Mutations in a minibinder designed against restriction endonuclease subunit R

A phenylalanine projects from a helix of the target, restriction endonuclease subunit R, offering an aromatic ring at a site that mixes nonpolar and charged side chains. A 92-residue helical minibinder is designed against this site. Every structure and outcome described here is a computed prediction, and none has been measured.

Target sequence: MKSLQIQFRNYDFRFRKEKEEEKIFDIIRKKFVALTPEEFVRQNILHHLVFDKHYPKGLISIETGLKVFELNKRTDLIVFDKNAKPFLLIECKAPAIKVTQAVLDQVSRYNLKLKAPFIVVSNGNETLICKINFETEEYIFLQELPAIDGK

Starting binder: DDIYERPKRYYFGGKGQEEKEREGLPEMKEKLSKVLEKMKNPEARKILEKAINAKNFSDMDEAFLELDFKYPEEFEKHVADAYERFMEILNQ

This is the structural model for those sequences.
Amino acid sequence: MKSLQIQFRNYDFRFRKEKEEEKIFDIIRKKFVALTPEEFVRQNILHHLVFDKHYPKGLISIETGLKVFELNKRTDLIVFDKNAKPFLLIECKAPAIKVTQAVLDQVSRYNLKLKAPFIVVSNGNETLICKINFETEEYIFLQELPAIDGK
Amino acid sequence: DDIYERPKRYYFGGKGQEEKEREGLPEMKEKLSKVLEKMKNPEARKILEKAINAKNFSDMDEAFLELDFKYPEEFEKHVADAYERFMEILNQ
């Protein structure tokens, strides 16, 4: 298991402060959302995908707030390919949470239904990028995000 | 609209994270100890004890995840509110 540190640029984030609540503009949902440590990780990942890796914004879906019985757990980010199939499943964690095999296994269980060929887990400081071999049920750890067109 | 540059406290993994653990772990241990008193399943109790004895947020979260995976009904019935508080602390 081999993590990497994405070199996030100093992206041109939009911040707002309303009644002592800090907010950050979400470039996918096109609205200001609460600024939290986890949200800041998410927005850095989103900006990296869009501006550094050139993922089309229209292929990125952010969690919808779907609540299952297990404490508001939901898929964080899903990137779809040009055929509208799941391509990349991304889980963002607060920086205080280490990126471990247990976290990767949790995301992989969510992926059993989605079958995205790539999984990413990140806390902003450490990022795991995995390609899934569904025939052998093995992870292949990558040193960079895949190209959106599958190359 | 008050648009300004990045608040200075928003960098990854700064001093604030260690302070959150120092203050947040004792709060969670106290809360989870009360939850433990209500739980009857011995295996679920052992996993919750891992959360109670956790030395950092990562270990505590892993114990929550294990409990939810293995004993989801126990988690929903007894642990869900405590886990929600834990997530609030992580995101302060």
């Amino acid at each position: 298991m081999k993590s990497l540190q994405i070199q996030f640029r100093n992206y041109d984030f939009r911040f707002r402060k309303e009644k002592e609540e800090e907010k950050i503009f979400d470039i996918i949902r096109k609205k200001f959302v609460a600024l939290t440590p986890e949200e800041f990780v998410r927005q850095n990942i989103l900006h990296h995908l869009v501006f550094d890796k050139h993922y089309p914004k229209g292929l990125i879906s952010i969690e919808t707030g779907l609540k299952v019985f297990e404490l508001n757990k939901r898929t964080d980010l899903i990137v779809f390919d040009k055929n509208a199939k799941p391509f990349l499943l991304i889980e963002c964690k607060a920086p205080a949470i280490k990126v471990t095999q247990a976290v990767l296994d949790q995301v992989s269980r969510y992926n059993l239904k989605l079958k995205a060929p790539f999984i990413v887990v990140s806390n902003g400081n450490e990022t795991l990028i995995c390609k899934i071999n569904f025939e052998t049920e093995e992870y292949i750890f990558l040193q960079e995000l895949p190209a959106i067109d599958g190359k | 609209d008050d648009i300004y540059e990045r608040p200075k406290r928003y960098y990854f993994g700064g001093k604030g994270q260690e302070e959150k653990e120092r203050e947040g772990l004792p709060e969670m241990k106290e809360k989870l100890s009360k939850v433990l008193e209500k739980m009857k399943n011995p295996e679920a109790r052992k996993i919750l004890e891992k959360a109670i004895n956790a030395k950092n947020f990562s270990d505590m979260d892993e114990a929550f995840l294990e409990l939810d995976f293995k004993y989801p009904e126990e988690f929903e019935k007894h642990v869900a509110d405590a886990y929600e508080r834990f997530m609030e602390i992580l995101n302060q």

Each trial mutates the parent sequence, meaning the best binder so far, and is compared with it.

Trial 1 introduces D61Y in binder helix 4, where aspartate rests against target Ile97. Following this mutation, the target is predicted to be bound better than by the parent sequence, and D61Y is kept. Tyr61 hydrogen-bonds to target Lys93 and lies against Lys93, Ile97 and Val103. Its ring probably suits this largely aliphatic patch better than a carboxylate does, while its hydroxyl serves the lysine.

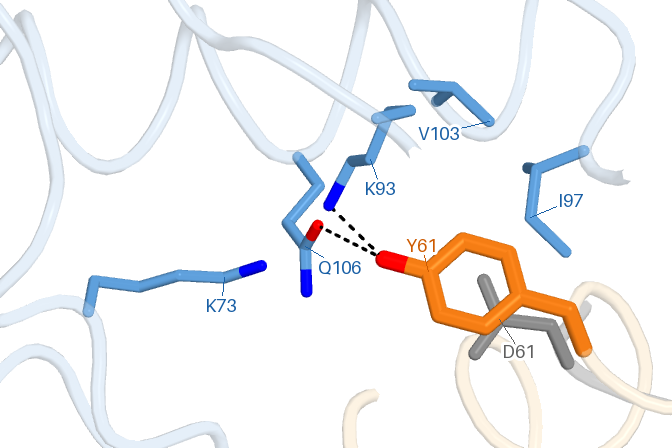
D61Y with target Lys73, Lys93, Ile97, Val103 and Gln106, showing the old side chain in gray, the new in orange and target residues in blue. These views use one predicted model apiece and draw its polar contacts as dashes; some don't hold up in repeat predictions, and the text doesn't count them.

Trial 2 makes D1L at the binder's N-terminus, where aspartate sits near the like-charged target Glu18. In our computational screen, D1L is predicted to leave binding about unchanged, and it is dropped. Leucine finds no lasting partner, and the repulsion it removes is probably minor.

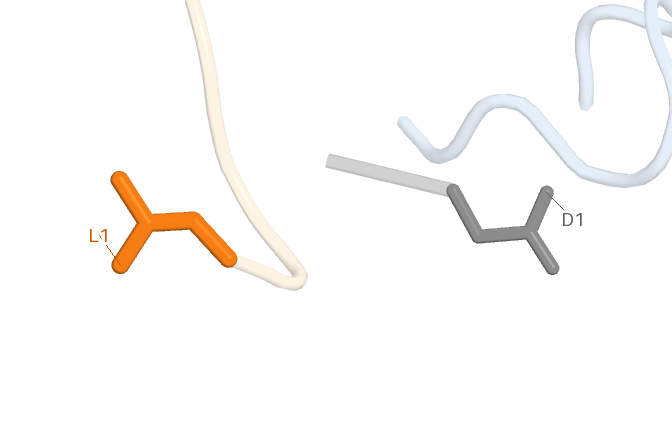
D1L, with the old binder laid onto the new pose and no target residue near enough to draw.

Trial 3 places D2L in helix 1, where aspartate grazes target Arg16 and Lys17. Introduced into this binder, it is a neutral change for predicted binding and is not kept. Leucine only brushes the same pair, suggesting a peripheral position.

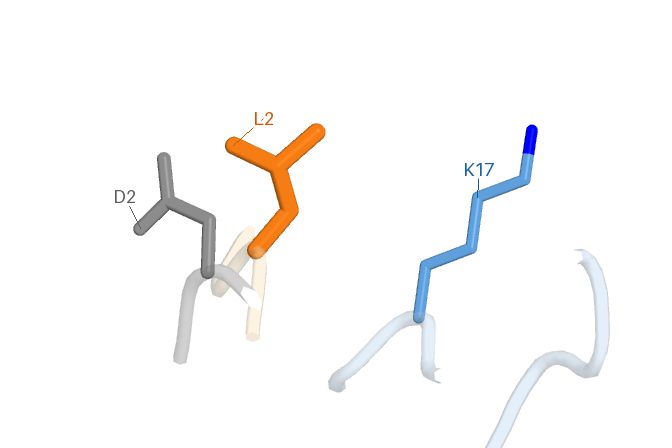
D2L beside target Lys17.

Trial 4 combines E62D in helix 4 with N91Q in helix 5. Binder Glu62 hydrogen-bonds to target Thr100 and touches Ala102, while binder Asn91 hydrogen-bonds to target Thr36 and the Glu38 backbone. With both mutations, the target is expected to be bound better, and both are carried forward. Asp62 and Gln91 preserve those contacts, and Gln91 adds a hydrogen bond to target Glu38. Elsewhere, binder Leu90 gains target Ala94 and binder Gln17 loosens from target Ala96. Glutamine's longer reach may help, but neither mutation is tested alone.

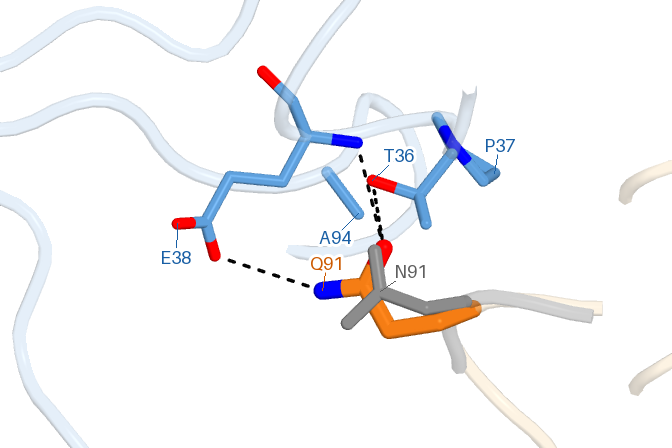
N91Q with target Thr36, Pro37, Glu38 and Ala94.

Trial 5 combines Y4K and Y10H in helix 1 with S58N in helix 4. Binder Tyr4 touches target Phe15 and Arg16. Binder Tyr10 covers target Leu35, Thr36, Pro37 and Phe40 and hydrogen-bonds to the Leu35 backbone, as binder Ser58 does to that of target Lys98. The screen predicts much weaker binding, and the set is discarded. No reliable pose emerges, so lost aromatic packing and crowding at position 58 are only possible explanations.

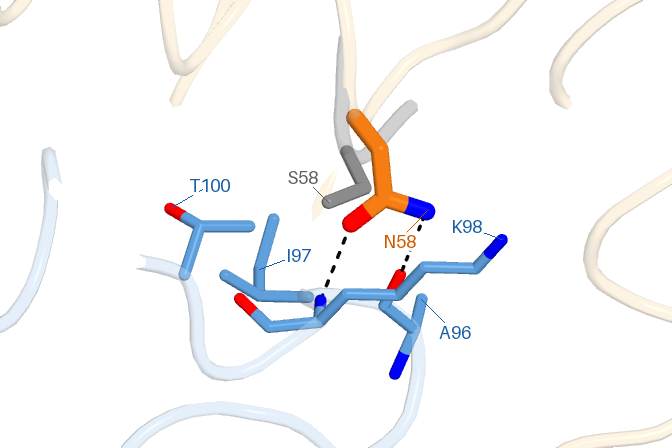
S58N with target Ala96, Ile97, Lys98 and Thr100.

Trial 6 makes E5P in helix 1 with E76S and E84L in helix 5. Binder Glu5 and Glu84 skim target Phe15 and Asn72, respectively, and binder Glu76 lies near the like-charged target Glu70. Together they are a large setback for predicted binding and are dropped. The variant cannot be placed with confidence. Such marginal contacts do not explain this, although proline may disturb helix 1.

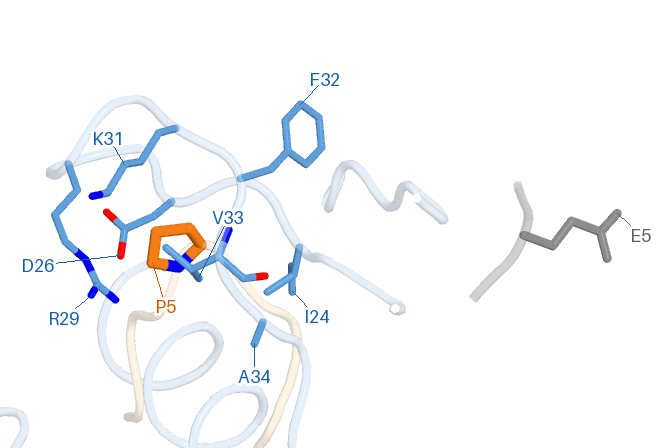
E5P, with the variant laid onto the earlier pose, near target Ile24, Asp26, Arg29 and Phe32.

Trial 7 introduces L90F in helix 5, where leucine nestles against target Ala94 and Ile97. Following L90F, the target is predicted to be bound far worse, so leucine stays. The modelled pose is uncertain, but a rigid ring may be too bulky for this spot.

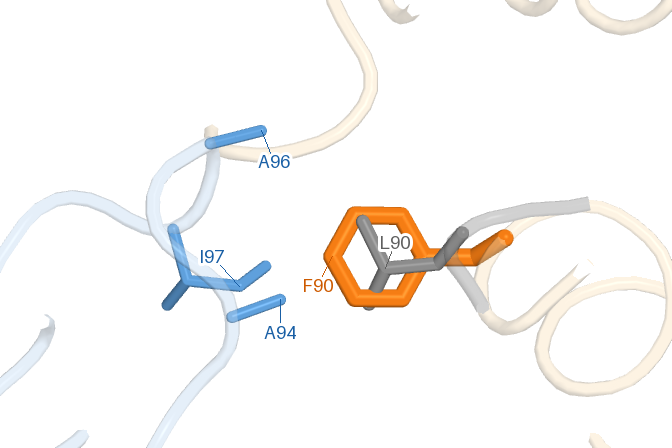
L90F with target Ala94, Ala96 and Ile97.

Trial 8 pairs F12V in helix 1 with F69D in helix 4. Binder Phe12 sits among target Phe8, Phe40, Val41, Asn44, Pro95 and Gly124, and binder Phe69 leans on target Arg109. In our screen, the pair is predicted to weaken binding and is not kept. Asp69 forms a salt bridge with Arg109, but Val12 makes no stable contact. Emptying a largely hydrophobic pocket probably outweighs the new ion pair, though the effects are not separated.

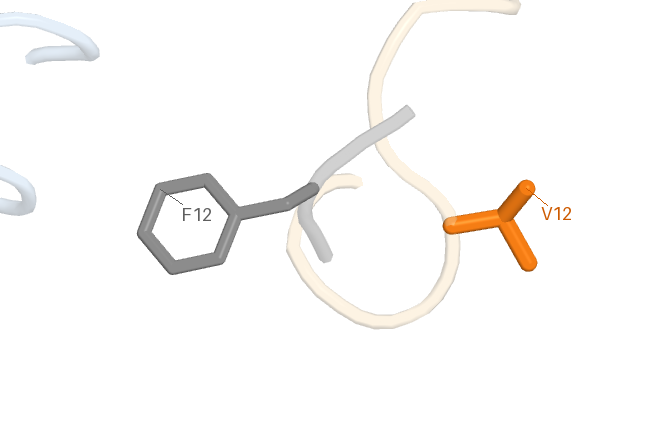
F12V, with the old binder laid onto the new pose and no target residue within drawing range.

Trial 9 combines Y4I and Y11W in helix 1 with Q17I in helix 2. Binder Tyr4 touches target Phe15 and Arg16, binder Tyr11 has no regular partner, and binder Gln17 grazes target Pro95 and Ala96. Introduced together, they improve predicted binding, and all join the parent sequence. Ile4 contacts target Phe15, Arg16 and Lys17, with a main-chain hydrogen bond to Phe15, while binder Trp11 remains unengaged. Binder Ile17 settles on target Pro95 and Ala96, plausibly a better match for that nonpolar loop than an amide.

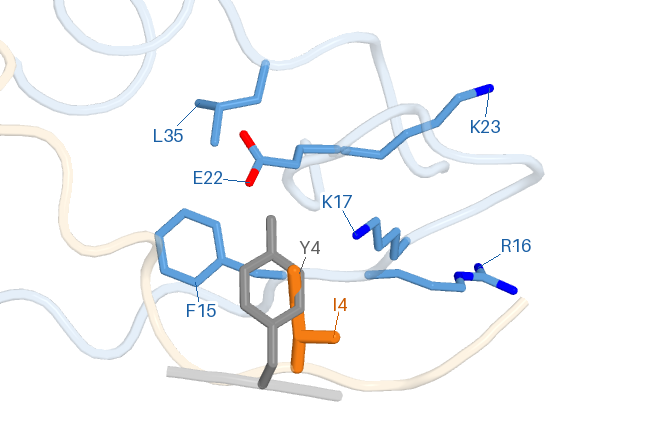
Y4I with target Phe15, Arg16, Lys17, Glu22 and Leu35.

Trial 10 makes the reversion I4Y, replacing the isoleucine that lies along target Phe15, Arg16 and Lys17. The target is then expected to be bound about as well as by the parent sequence, which stands. Tyr4 merely skims Phe15, and several N-terminal contacts vanish. The previous gain therefore probably owes more to Y11W, Q17I or both.

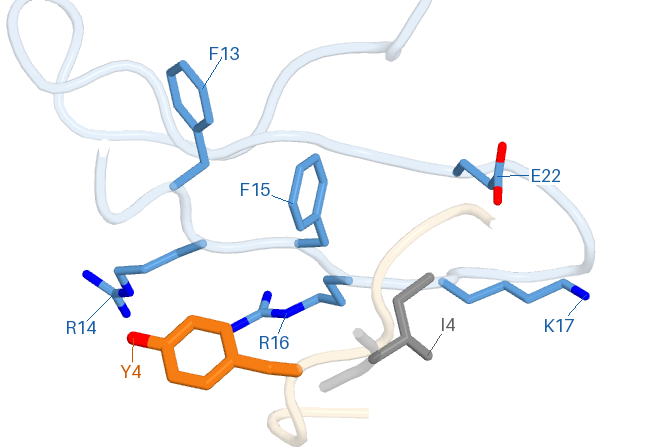
I4Y with target Phe13, Phe15, Arg16 and Lys17.

Trial 11 introduces D62A in helix 4, where aspartate hydrogen-bonds to target Thr100 and touches Ala102. Our screen predicts greatly weakened binding, and Asp62 is retained. Alanine holds neither contact. Since glutamate also makes the hydrogen bond, an acceptor able to reach Thr100 appears important.

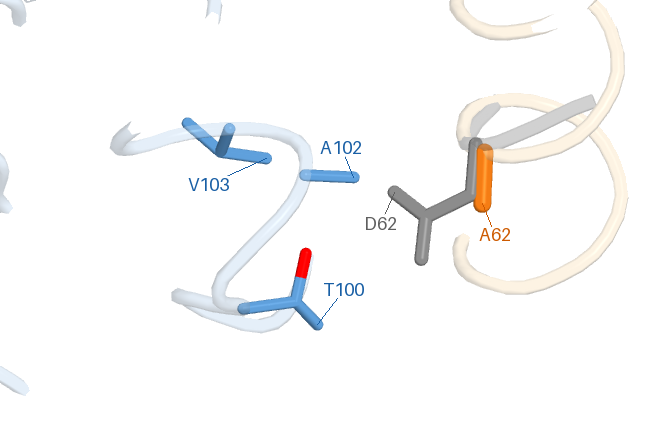
D62A with target Thr100, Ala102 and Val103.

Trial 12 combines F12M, D62R and E76L. Binder Phe12 fills the pocket by target Phe40, binder Asp62 bonds to target Thr100, and binder Glu76 brushes target Leu71. In this binder, the set is a severe setback for modelled binding and is discarded. No trustworthy pose results. Losing Asp62 could suffice, as with alanine, but the other mutations may contribute.

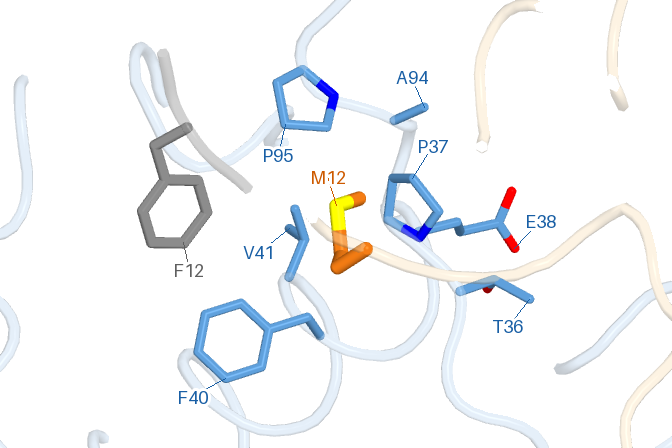
F12M, with the variant laid onto the earlier pose, near target Pro37, Phe40, Val41 and Pro95.

Trial 13 pairs P7A in helix 1 with I17Y in helix 2. The proline touches target Phe15, Glu22 and Leu35, and the isoleucine touches target Pro95 and Ala96. Following both mutations, predicted binding roughly matches that of the parent sequence, and neither is kept. Binder Ala7 meets target Phe40, binder Tyr17 covers the same loop as isoleucine, and the N-terminal contacts rearrange. Position 17 seems to accept aliphatic or aromatic surface.

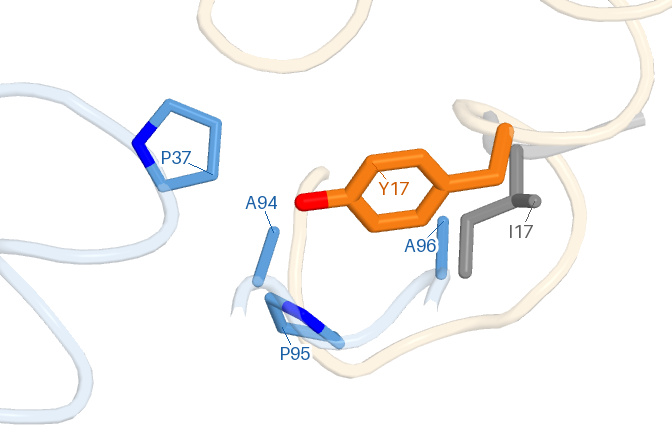
I17Y with target Pro37, Ala94, Pro95 and Ala96.

Trial 14 makes E5D and R6P in helix 1, where the glutamate grazes target Phe15 and the arginine lies against target Phe15 and Phe40. In the screen, they are predicted to leave binding essentially unchanged and are dropped. Binder Asp5 still grazes Phe15, and binder Pro6 keeps Phe15 but loses Phe40. The arginine thus appears dispensable, and proline tolerable at this point early in the helix.

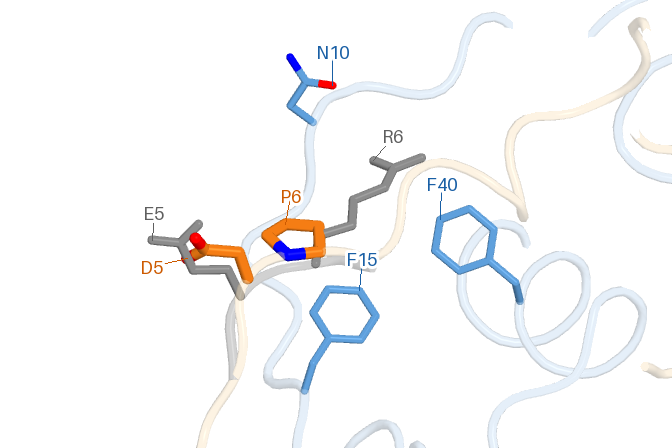
R6P and E5D with target Asn10, Phe15 and Phe40.

Trial 15 combines R6Y and R9Y in helix 1 with Y83H in helix 5. Binder Arg6 touches target Phe15 and Phe40, binder Arg9 forms a salt bridge with target Glu22, and binder Tyr83 skims target Leu71 and Asn72. The combination is a setback for predicted binding and is not kept. Of the new residues, only Tyr6 holds a contact, with target Phe15. Binder Ile4 and Pro7 also lose interactions, so helix 1 may shift, perhaps because the salt bridge is gone.

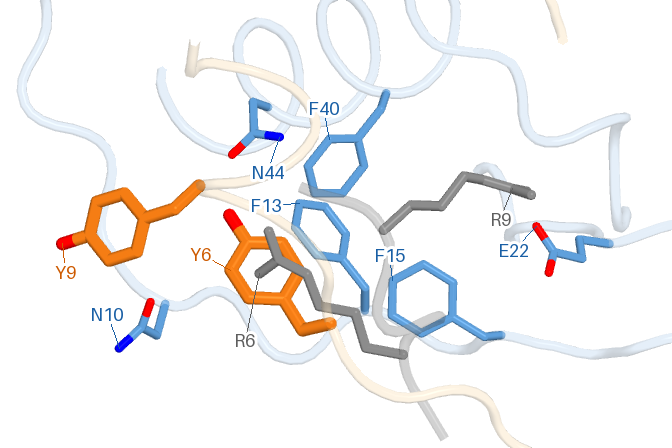
R6Y and R9Y with target Asn10, Phe15, Glu22 and Phe40.

Trial 16 introduces Q91V in helix 5, where glutamine hydrogen-bonds to target Thr36 and the Glu38 backbone. After Q91V, the target is predicted to be bound worse, and glutamine stays. Valine still touches Thr36, but its side chain cannot form hydrogen bonds, which likely explains the loss.

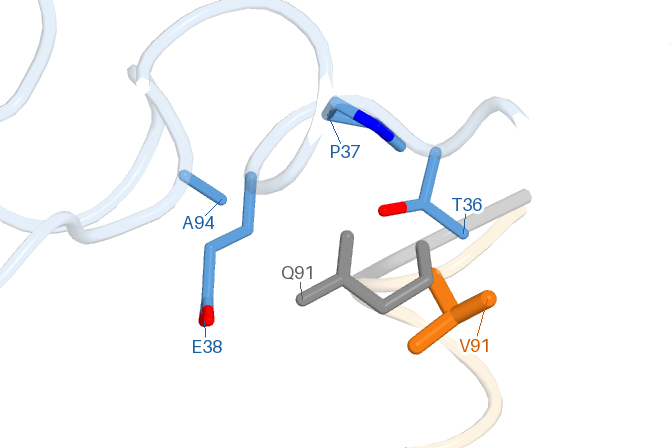
Q91V with target Thr36, Pro37, Glu38 and Ala94.

Trial 17 combines P7I, F69K and A80G, in helices 1, 4 and 5. The proline touches target Phe15, Glu22 and Leu35, the phenylalanine target Arg109, and the alanine target Leu71. In our screen, the set is predicted to strengthen binding and is adopted. Binder Ile7 lies against target Leu35 and Phe40, binder Lys69 stays on target Arg109 despite their like charges, and binder Gly80 loses contact. Binder Ile3 gains target Phe15 as the first two binder residues let go. Better nonpolar packing by Ile7 is a plausible cause, but it is not isolated.

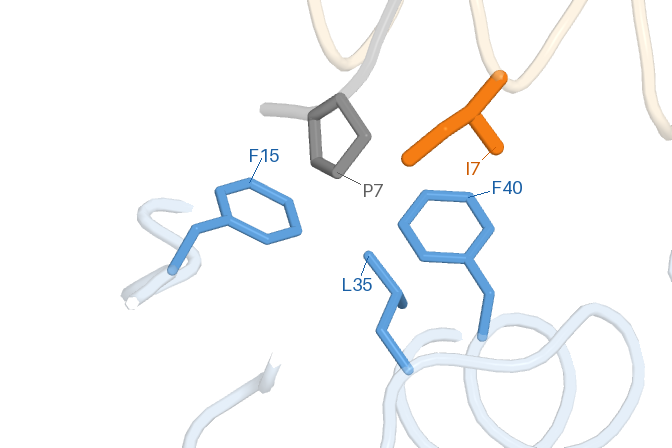
P7I, with the old binder laid onto the new pose, beside target Phe15, Leu35 and Phe40.

This variant is the best overall, with far better predicted binding than the starting binder. It carries Y4I, P7I, Y11W, Q17I, D61Y, E62D, F69K, A80G and N91Q. In its confidently modelled interface, binder Trp11 covers target Leu35, Thr36, Pro37 and Phe40, the surface earlier held by binder Tyr10.

Final binder: DDIIERIKRYWFGGKGIEEKEREGLPEMKEKLSKVLEKMKNPEARKILEKAINAKNFSDMYDAFLELDKKYPEEFEKHVGDAYERFMEILQQ

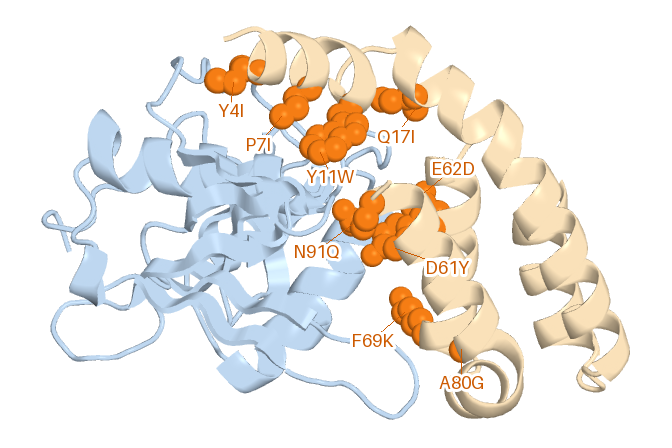
The final complex, with the target pale blue, the binder pale orange and side chains that differ from the start as orange spheres.

The predictions favor a binder that covers two nonpolar regions of the target. Around target Phe40 and Pro95, they favor aromatic rings at binder positions 11 and 12, supported by hydrophobic side chains at 7 and 17. Around target Ile97, they favor leucine at binder position 90 and a tyrosine at 61 that also reaches target Lys93. Hydrogen bonds complete the interface, from a carboxylate at 62 to target Thr100, an amide at 91 to target Thr36 and Glu38, and serine at 58 to the target Lys98 backbone. Binder positions 1, 2 and 4 appear to matter less. The predictions disfavor replacing the polar groups at 62 or 91 with small nonpolar ones, enlarging position 90 to phenylalanine and, less certainly because other mutations accompany them, replacing binder Phe12 or Arg9.